Client: The target is a UspA domain-containing protein from Kickxellaceae.

Target sequence: MNIADANRPYTIVVRIDDSREGYAAAEYACSLCLKLKVKYRLIFLYVVALYKRSNLNLINRQTEQLNAEIRENAEDSMMKCKQFLSRFESLLSFEWISIKDEGNVGPIAAKFIKKELQTVVDLVVVGRSADTALKTIVGGHVSDYFMKTLEVPLMVVKDEFDVSDDE

Starting minibinder: GEEEMERIFQQVAILLNRPEPTEEEAVRVLRALFGTLDDDGPVEALAEELRDGDYPPVLARVAQRLYEERRGR

Consultant: All structures and binding changes here are computed predictions, not observations.

Client: What does V12K with I14W do?

Consultant: The predicted effect is strongly negative. In the starting binder's first helix, Val12 rests against target Ile59 and Ile14 against target Tyr51. The mutant has no reliable placement. Charge and bulk may disrupt these nonpolar contacts, but neither mutation can be singled out. The start remains the baseline.

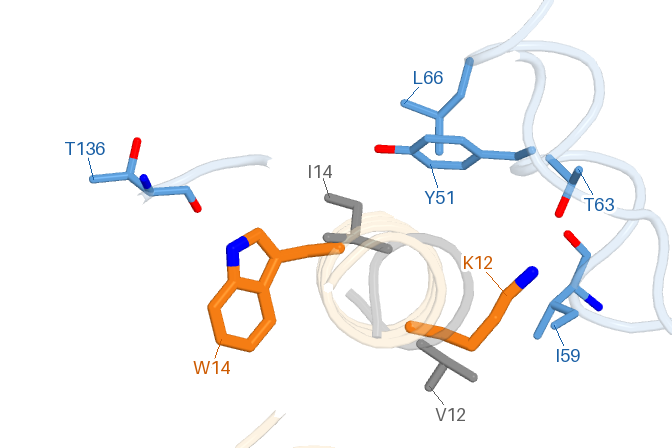
V12K and I14W overlaid on the earlier pose near target Tyr51 and Ile59, with old side chains gray, new ones orange and target residues blue. Dashes in these pictures mark polar contacts in a single prediction; the discussion ignores those that don't recur across predictions.

Client: And Q10R?

Consultant: It is predicted to strengthen binding and becomes the baseline. Binder Gln10 touches target Leu66. Arginine keeps that contact, adds target Gln62 and forms a salt bridge with target Glu69, although binder Phe9 loses Gln62. A long, positive side chain seems to suit this spot.

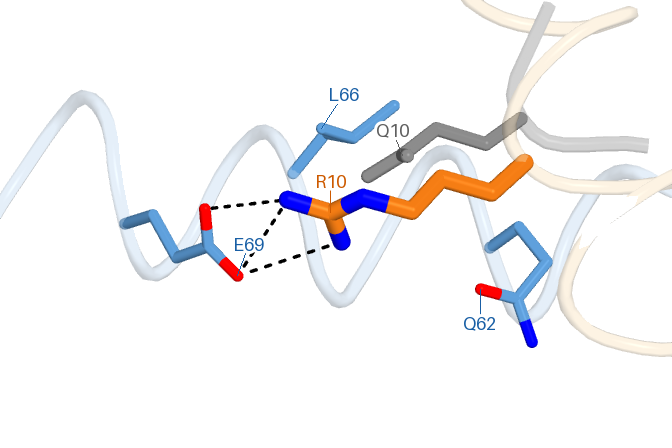
Q10R beside target Gln62, Leu66 and Glu69.

Client: What about R10E with L33I?

Consultant: The calculation disfavors it, so Arg10 stays. Glutamate retains only target Leu66, losing the salt bridge and probably repelling Glu69. In the binder's second helix, Leu33 grazes target Leu58, while isoleucine makes no lasting contact. The charge reversal is the likelier cause, though it is not isolated.

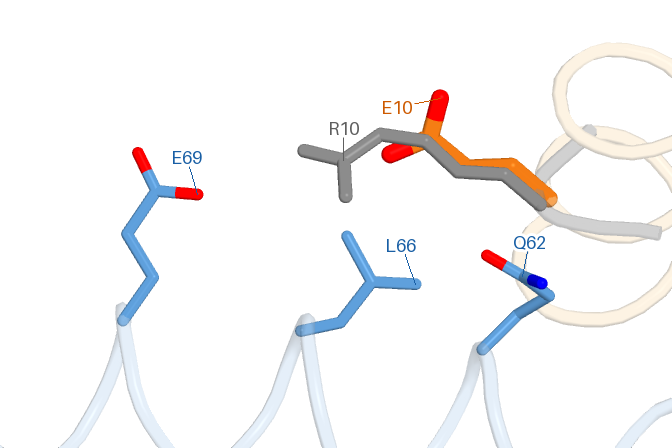
R10E beside target Gln62, Leu66 and Glu69.

Client: How does E6W with N17D fare?

Consultant: It is predicted to be highly deleterious, and no dependable pose emerges. Binder Glu6 only brushes target Gln62, but Asn17 lies against target Tyr51 and hydrogen-bonds to the backbone of target Lys52. Aspartate adds charge and lacks asparagine's hydrogen-bond donor, which may matter, as may the bulky tryptophan.

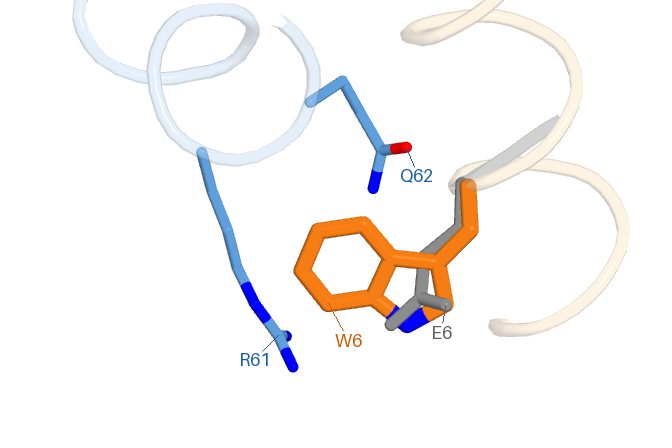
E6W overlaid on the earlier pose near target Arg61 and Gln62.

Client: What happens with E49L?

Consultant: It is predicted to weaken binding. Glu49, in the binder's third helix, contacts target loop residues Ser54 and Asn55, hydrogen-bonding to the latter's backbone. Leucine touches target Asn55 and Leu56, but its side chain cannot form that bond. Binder Asp54 also loses its backbone hydrogen bond to target Lys52. This loop appears to prefer a polar partner.

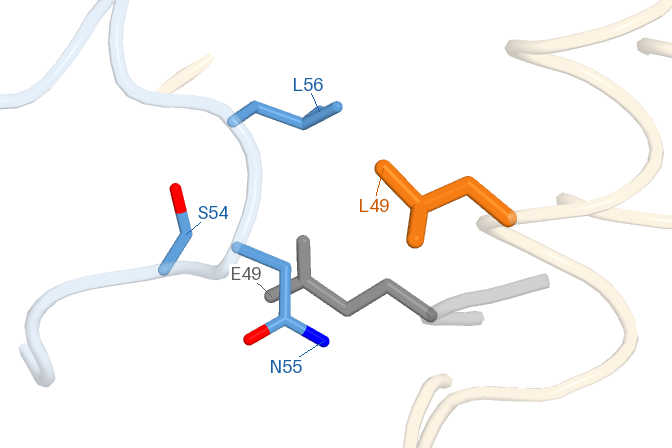
E49L beside target Ser54, Asn55 and Leu56.

Client: And F9A with L16M?

Consultant: The predicted effect is positive, and both join the baseline. Like their predecessors, Ala9 meets target Leu58 and Met16 meets target Ile59. The gains lie elsewhere: binder Met5, Leu46 and Tyr55 now reach target Leu58, Ile59 and Lys52, respectively. The surfaces may fit together more closely, but neither mutation earns the credit alone.

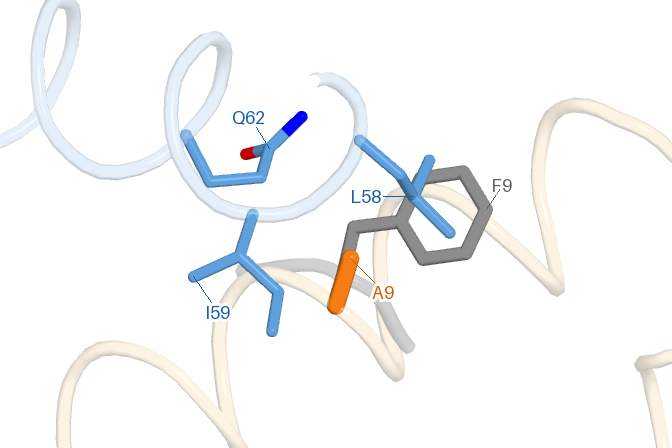
F9A beside target Leu58, Ile59 and Gln62.

Client: What about R18M with P19L?

Consultant: This pair is predicted to be beneficial and is carried forward. Both sit in the loop after the binder's first helix. Met18 settles against target Val138, which arginine hardly reaches. Leu19 keeps proline's contact with target Asn104, adds Gly139 and makes a backbone-to-backbone hydrogen bond with Val138. Replacing proline frees the backbone and supplies an amide hydrogen, plausibly allowing that pairing.

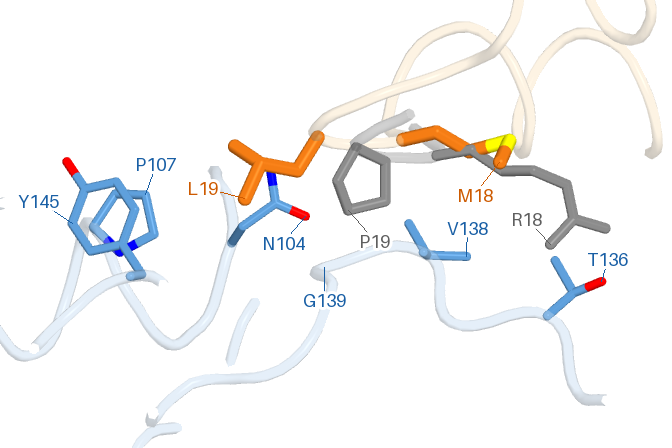
R18M and P19L near target Asn104, Val138 and Gly139.

Client: How about R10K with E49H?

Consultant: The calculation strongly disfavors it and finds no convincing pose. The mutations replace binder Arg10, which pairs with target Glu69, and Glu49, which now hydrogen-bonds to target Ser54 and Asn55. Lysine stays positive but is shorter, and histidine changes both shape and charge. Either could contribute.

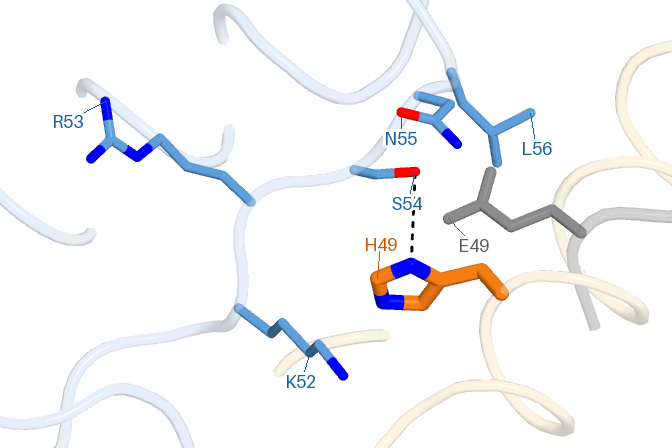
E49H near target Ser54, Asn55 and Leu56.

Client: What does A9L with I14M do?

Consultant: It is predicted to be neutral, so the baseline stands. Leu9 still touches target Leu58, and Met14 adds target Val138 while keeping Tyr51. Binder Leu19 gains target Pro107, but binder Met5 loses Leu58. These nonpolar replacements seem tolerated together, yet new contacts need not bring a net gain.

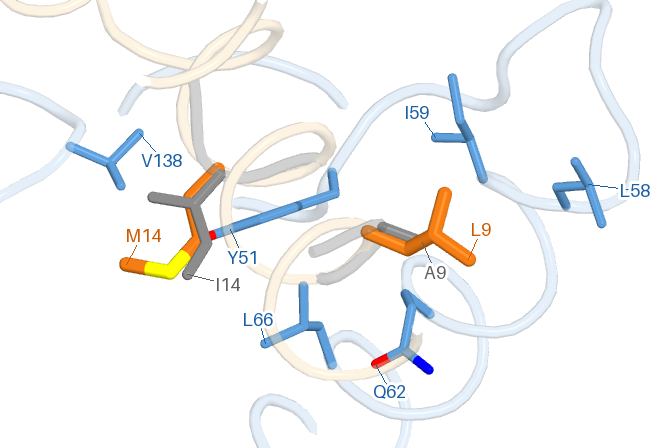
A9L and I14M near target Tyr51, Leu58 and Val138.

Client: And I14D with E49T?

Consultant: This mutant is predicted to weaken binding greatly. Asp14 trades nonpolar contact with target Tyr51 for a hydrogen bond, while the shorter Thr49 touches target Ser54 without glutamate's hydrogen bonds. The binder also loses Arg10's salt bridge, Met16's contact with target Ile59 and Leu19's backbone bond. The new hydrogen bond apparently cannot offset such widespread losses.

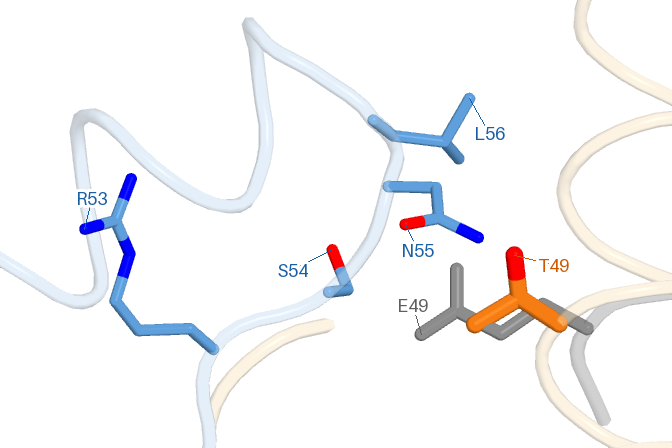
E49T near target Ser54 and Asn55.

Client: What about A13G with N17Y?

Consultant: The predicted effect is sharply negative, and the binder adopts a different pose. Its Ala13 lightly touches target Tyr51, Ile59, Gln62, Thr63 and Leu66, and its Asn17 bonds to the target's Lys52 backbone. Neither replacement holds a steady contact. Glycine may loosen the helix, and tyrosine may be too large for asparagine's place.

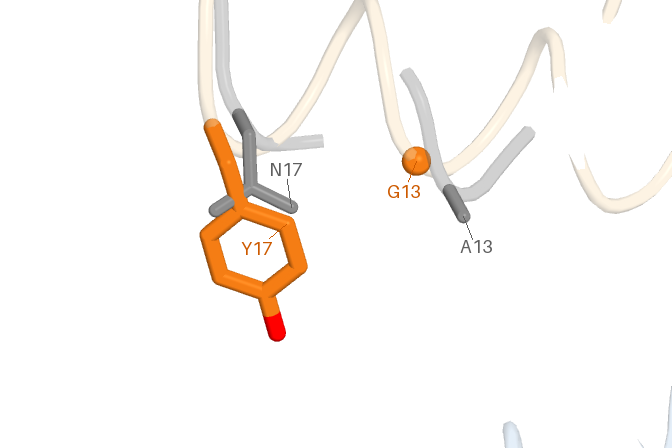
A13G and N17Y, with the old binder overlaid on the new pose.

Client: How does E6K fare?

Consultant: It is strongly disfavored by the calculation. Where binder Glu6 just skims target Gln62, lysine contacts Gln62 and Leu66 and forms a salt bridge with target Glu69. But the pose shifts: binder Arg10 loses Glu69 and Gln62, and binder Ala9 loses target Leu58. Lysine seems to compete for arginine's partner, and even a new salt bridge from binder Glu2 to target Arg61 does not compensate.

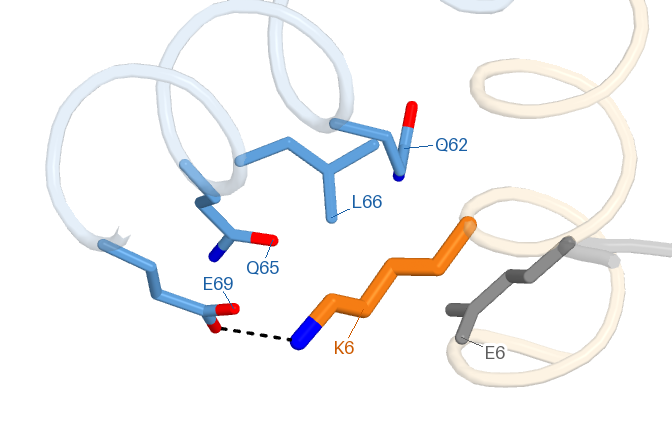
E6K near target Gln62, Leu66 and Glu69, with the old binder overlaid on the new pose.

Client: And A9F with L19P?

Consultant: Restoring these starting residues is predicted to be deleterious. Phe9 keeps alanine's contact with target Leu58, but binder Met5 loses its own. Pro19 still touches target Asn104 and Gly139, yet the backbone bond to target Val138 disappears, as does binder Met18's contact there. Both reversions may contribute.

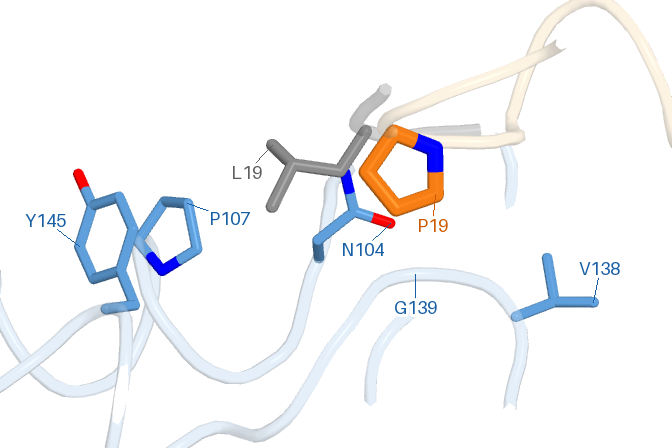
L19P near target Asn104, Val138 and Gly139.

Client: What happens with M16D and E49Y?

Consultant: The predicted effect is very negative, leaving no trustworthy pose. Aspartate puts a charge where binder Met16 meets the nonpolar target Ile59. Tyrosine probably cannot reproduce glutamate's hydrogen bonds to target Ser54 and Asn55. Their separate effects are unknown.

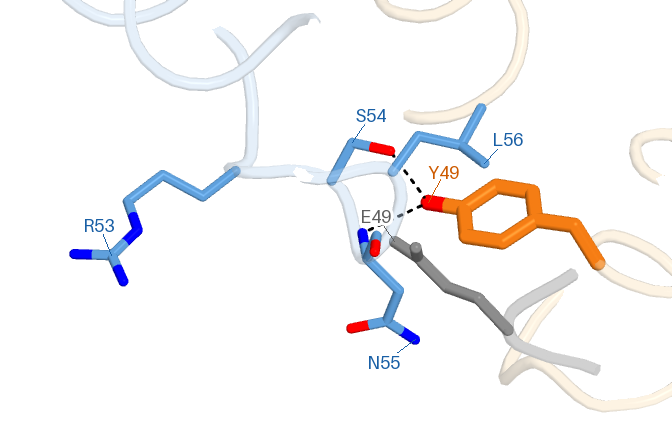
E49Y near target Ser54, Asn55 and Leu56.

Client: What about M18A?

Consultant: It is predicted to weaken binding. Alanine loses methionine's contact with target Val138 and only grazes target Asn104. As a single mutation, it shows that binder Met18 contributes in the model, probably through its long nonpolar reach.

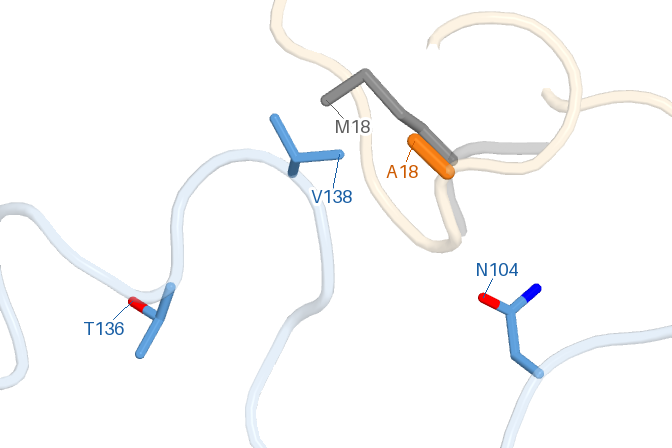
M18A near target Asn104, Thr136 and Val138.

Client: And A45W?

Consultant: The calculation shows essentially no preference, so Ala45 stays. From the binder's third helix, alanine scarcely reaches target Leu56, whereas tryptophan lies against it. The contacts do not explain why this brings no benefit.

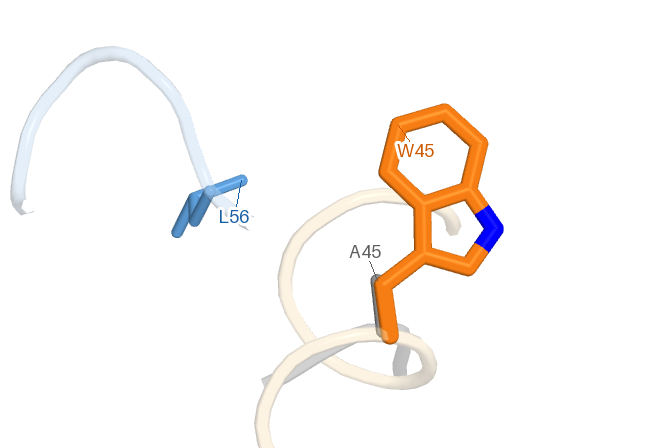
A45W beside target Leu56.

Client: Which design is best overall?

Consultant: The one carrying F9A, Q10R, L16M, R18M and P19L. It is predicted to bind far better than the start, with a confidently modelled interface.

Its sequence: GEEEMERIARQVAILMNMLEPTEEEAVRVLRALFGTLDDDGPVEALAEELRDGDYPPVLARVAQRLYEERRGR

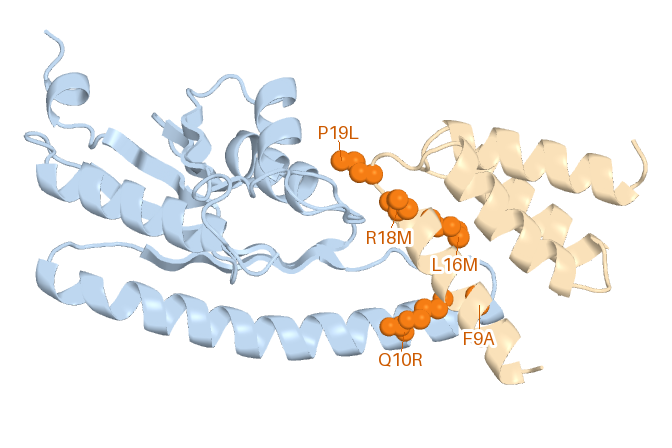
The final complex, with the target pale blue, the binder pale orange and side chains that differ from the start as orange spheres.

Client: What does this target want from a binder?

Consultant: The predictions favor a largely nonpolar first helix: binder Met5 and Ala9 against target Leu58, Val12 and Met16 against target Ile59, and Ile14 against target Tyr51. From the third helix, binder Leu46 covers target Leu56 and Ile59. In the binder's loop, they favor nonpolar Met18 and Leu19, with a backbone free to bond to target Val138.

They also favor specific polar partners: binder Arg10 for target Glu69, Asn17 for the target's Lys52 backbone, and Glu49 for target Ser54 and Asn55. In the final model, binder Glu20 pairs with target Lys148, and binder Asp54 and Tyr55 engage target Lys52, though no mutant tests them.

On the binder, the calculation disfavors a competing lysine at position 6, alanine at 18 and leucine at 49, and every other mutant replacing Glu49 also fares poorly. Less certainly, because these mutations come in pairs, it argues against charge at 12, 14 or 16, glycine at 13, proline at 19, and replacing Arg10 or Asn17.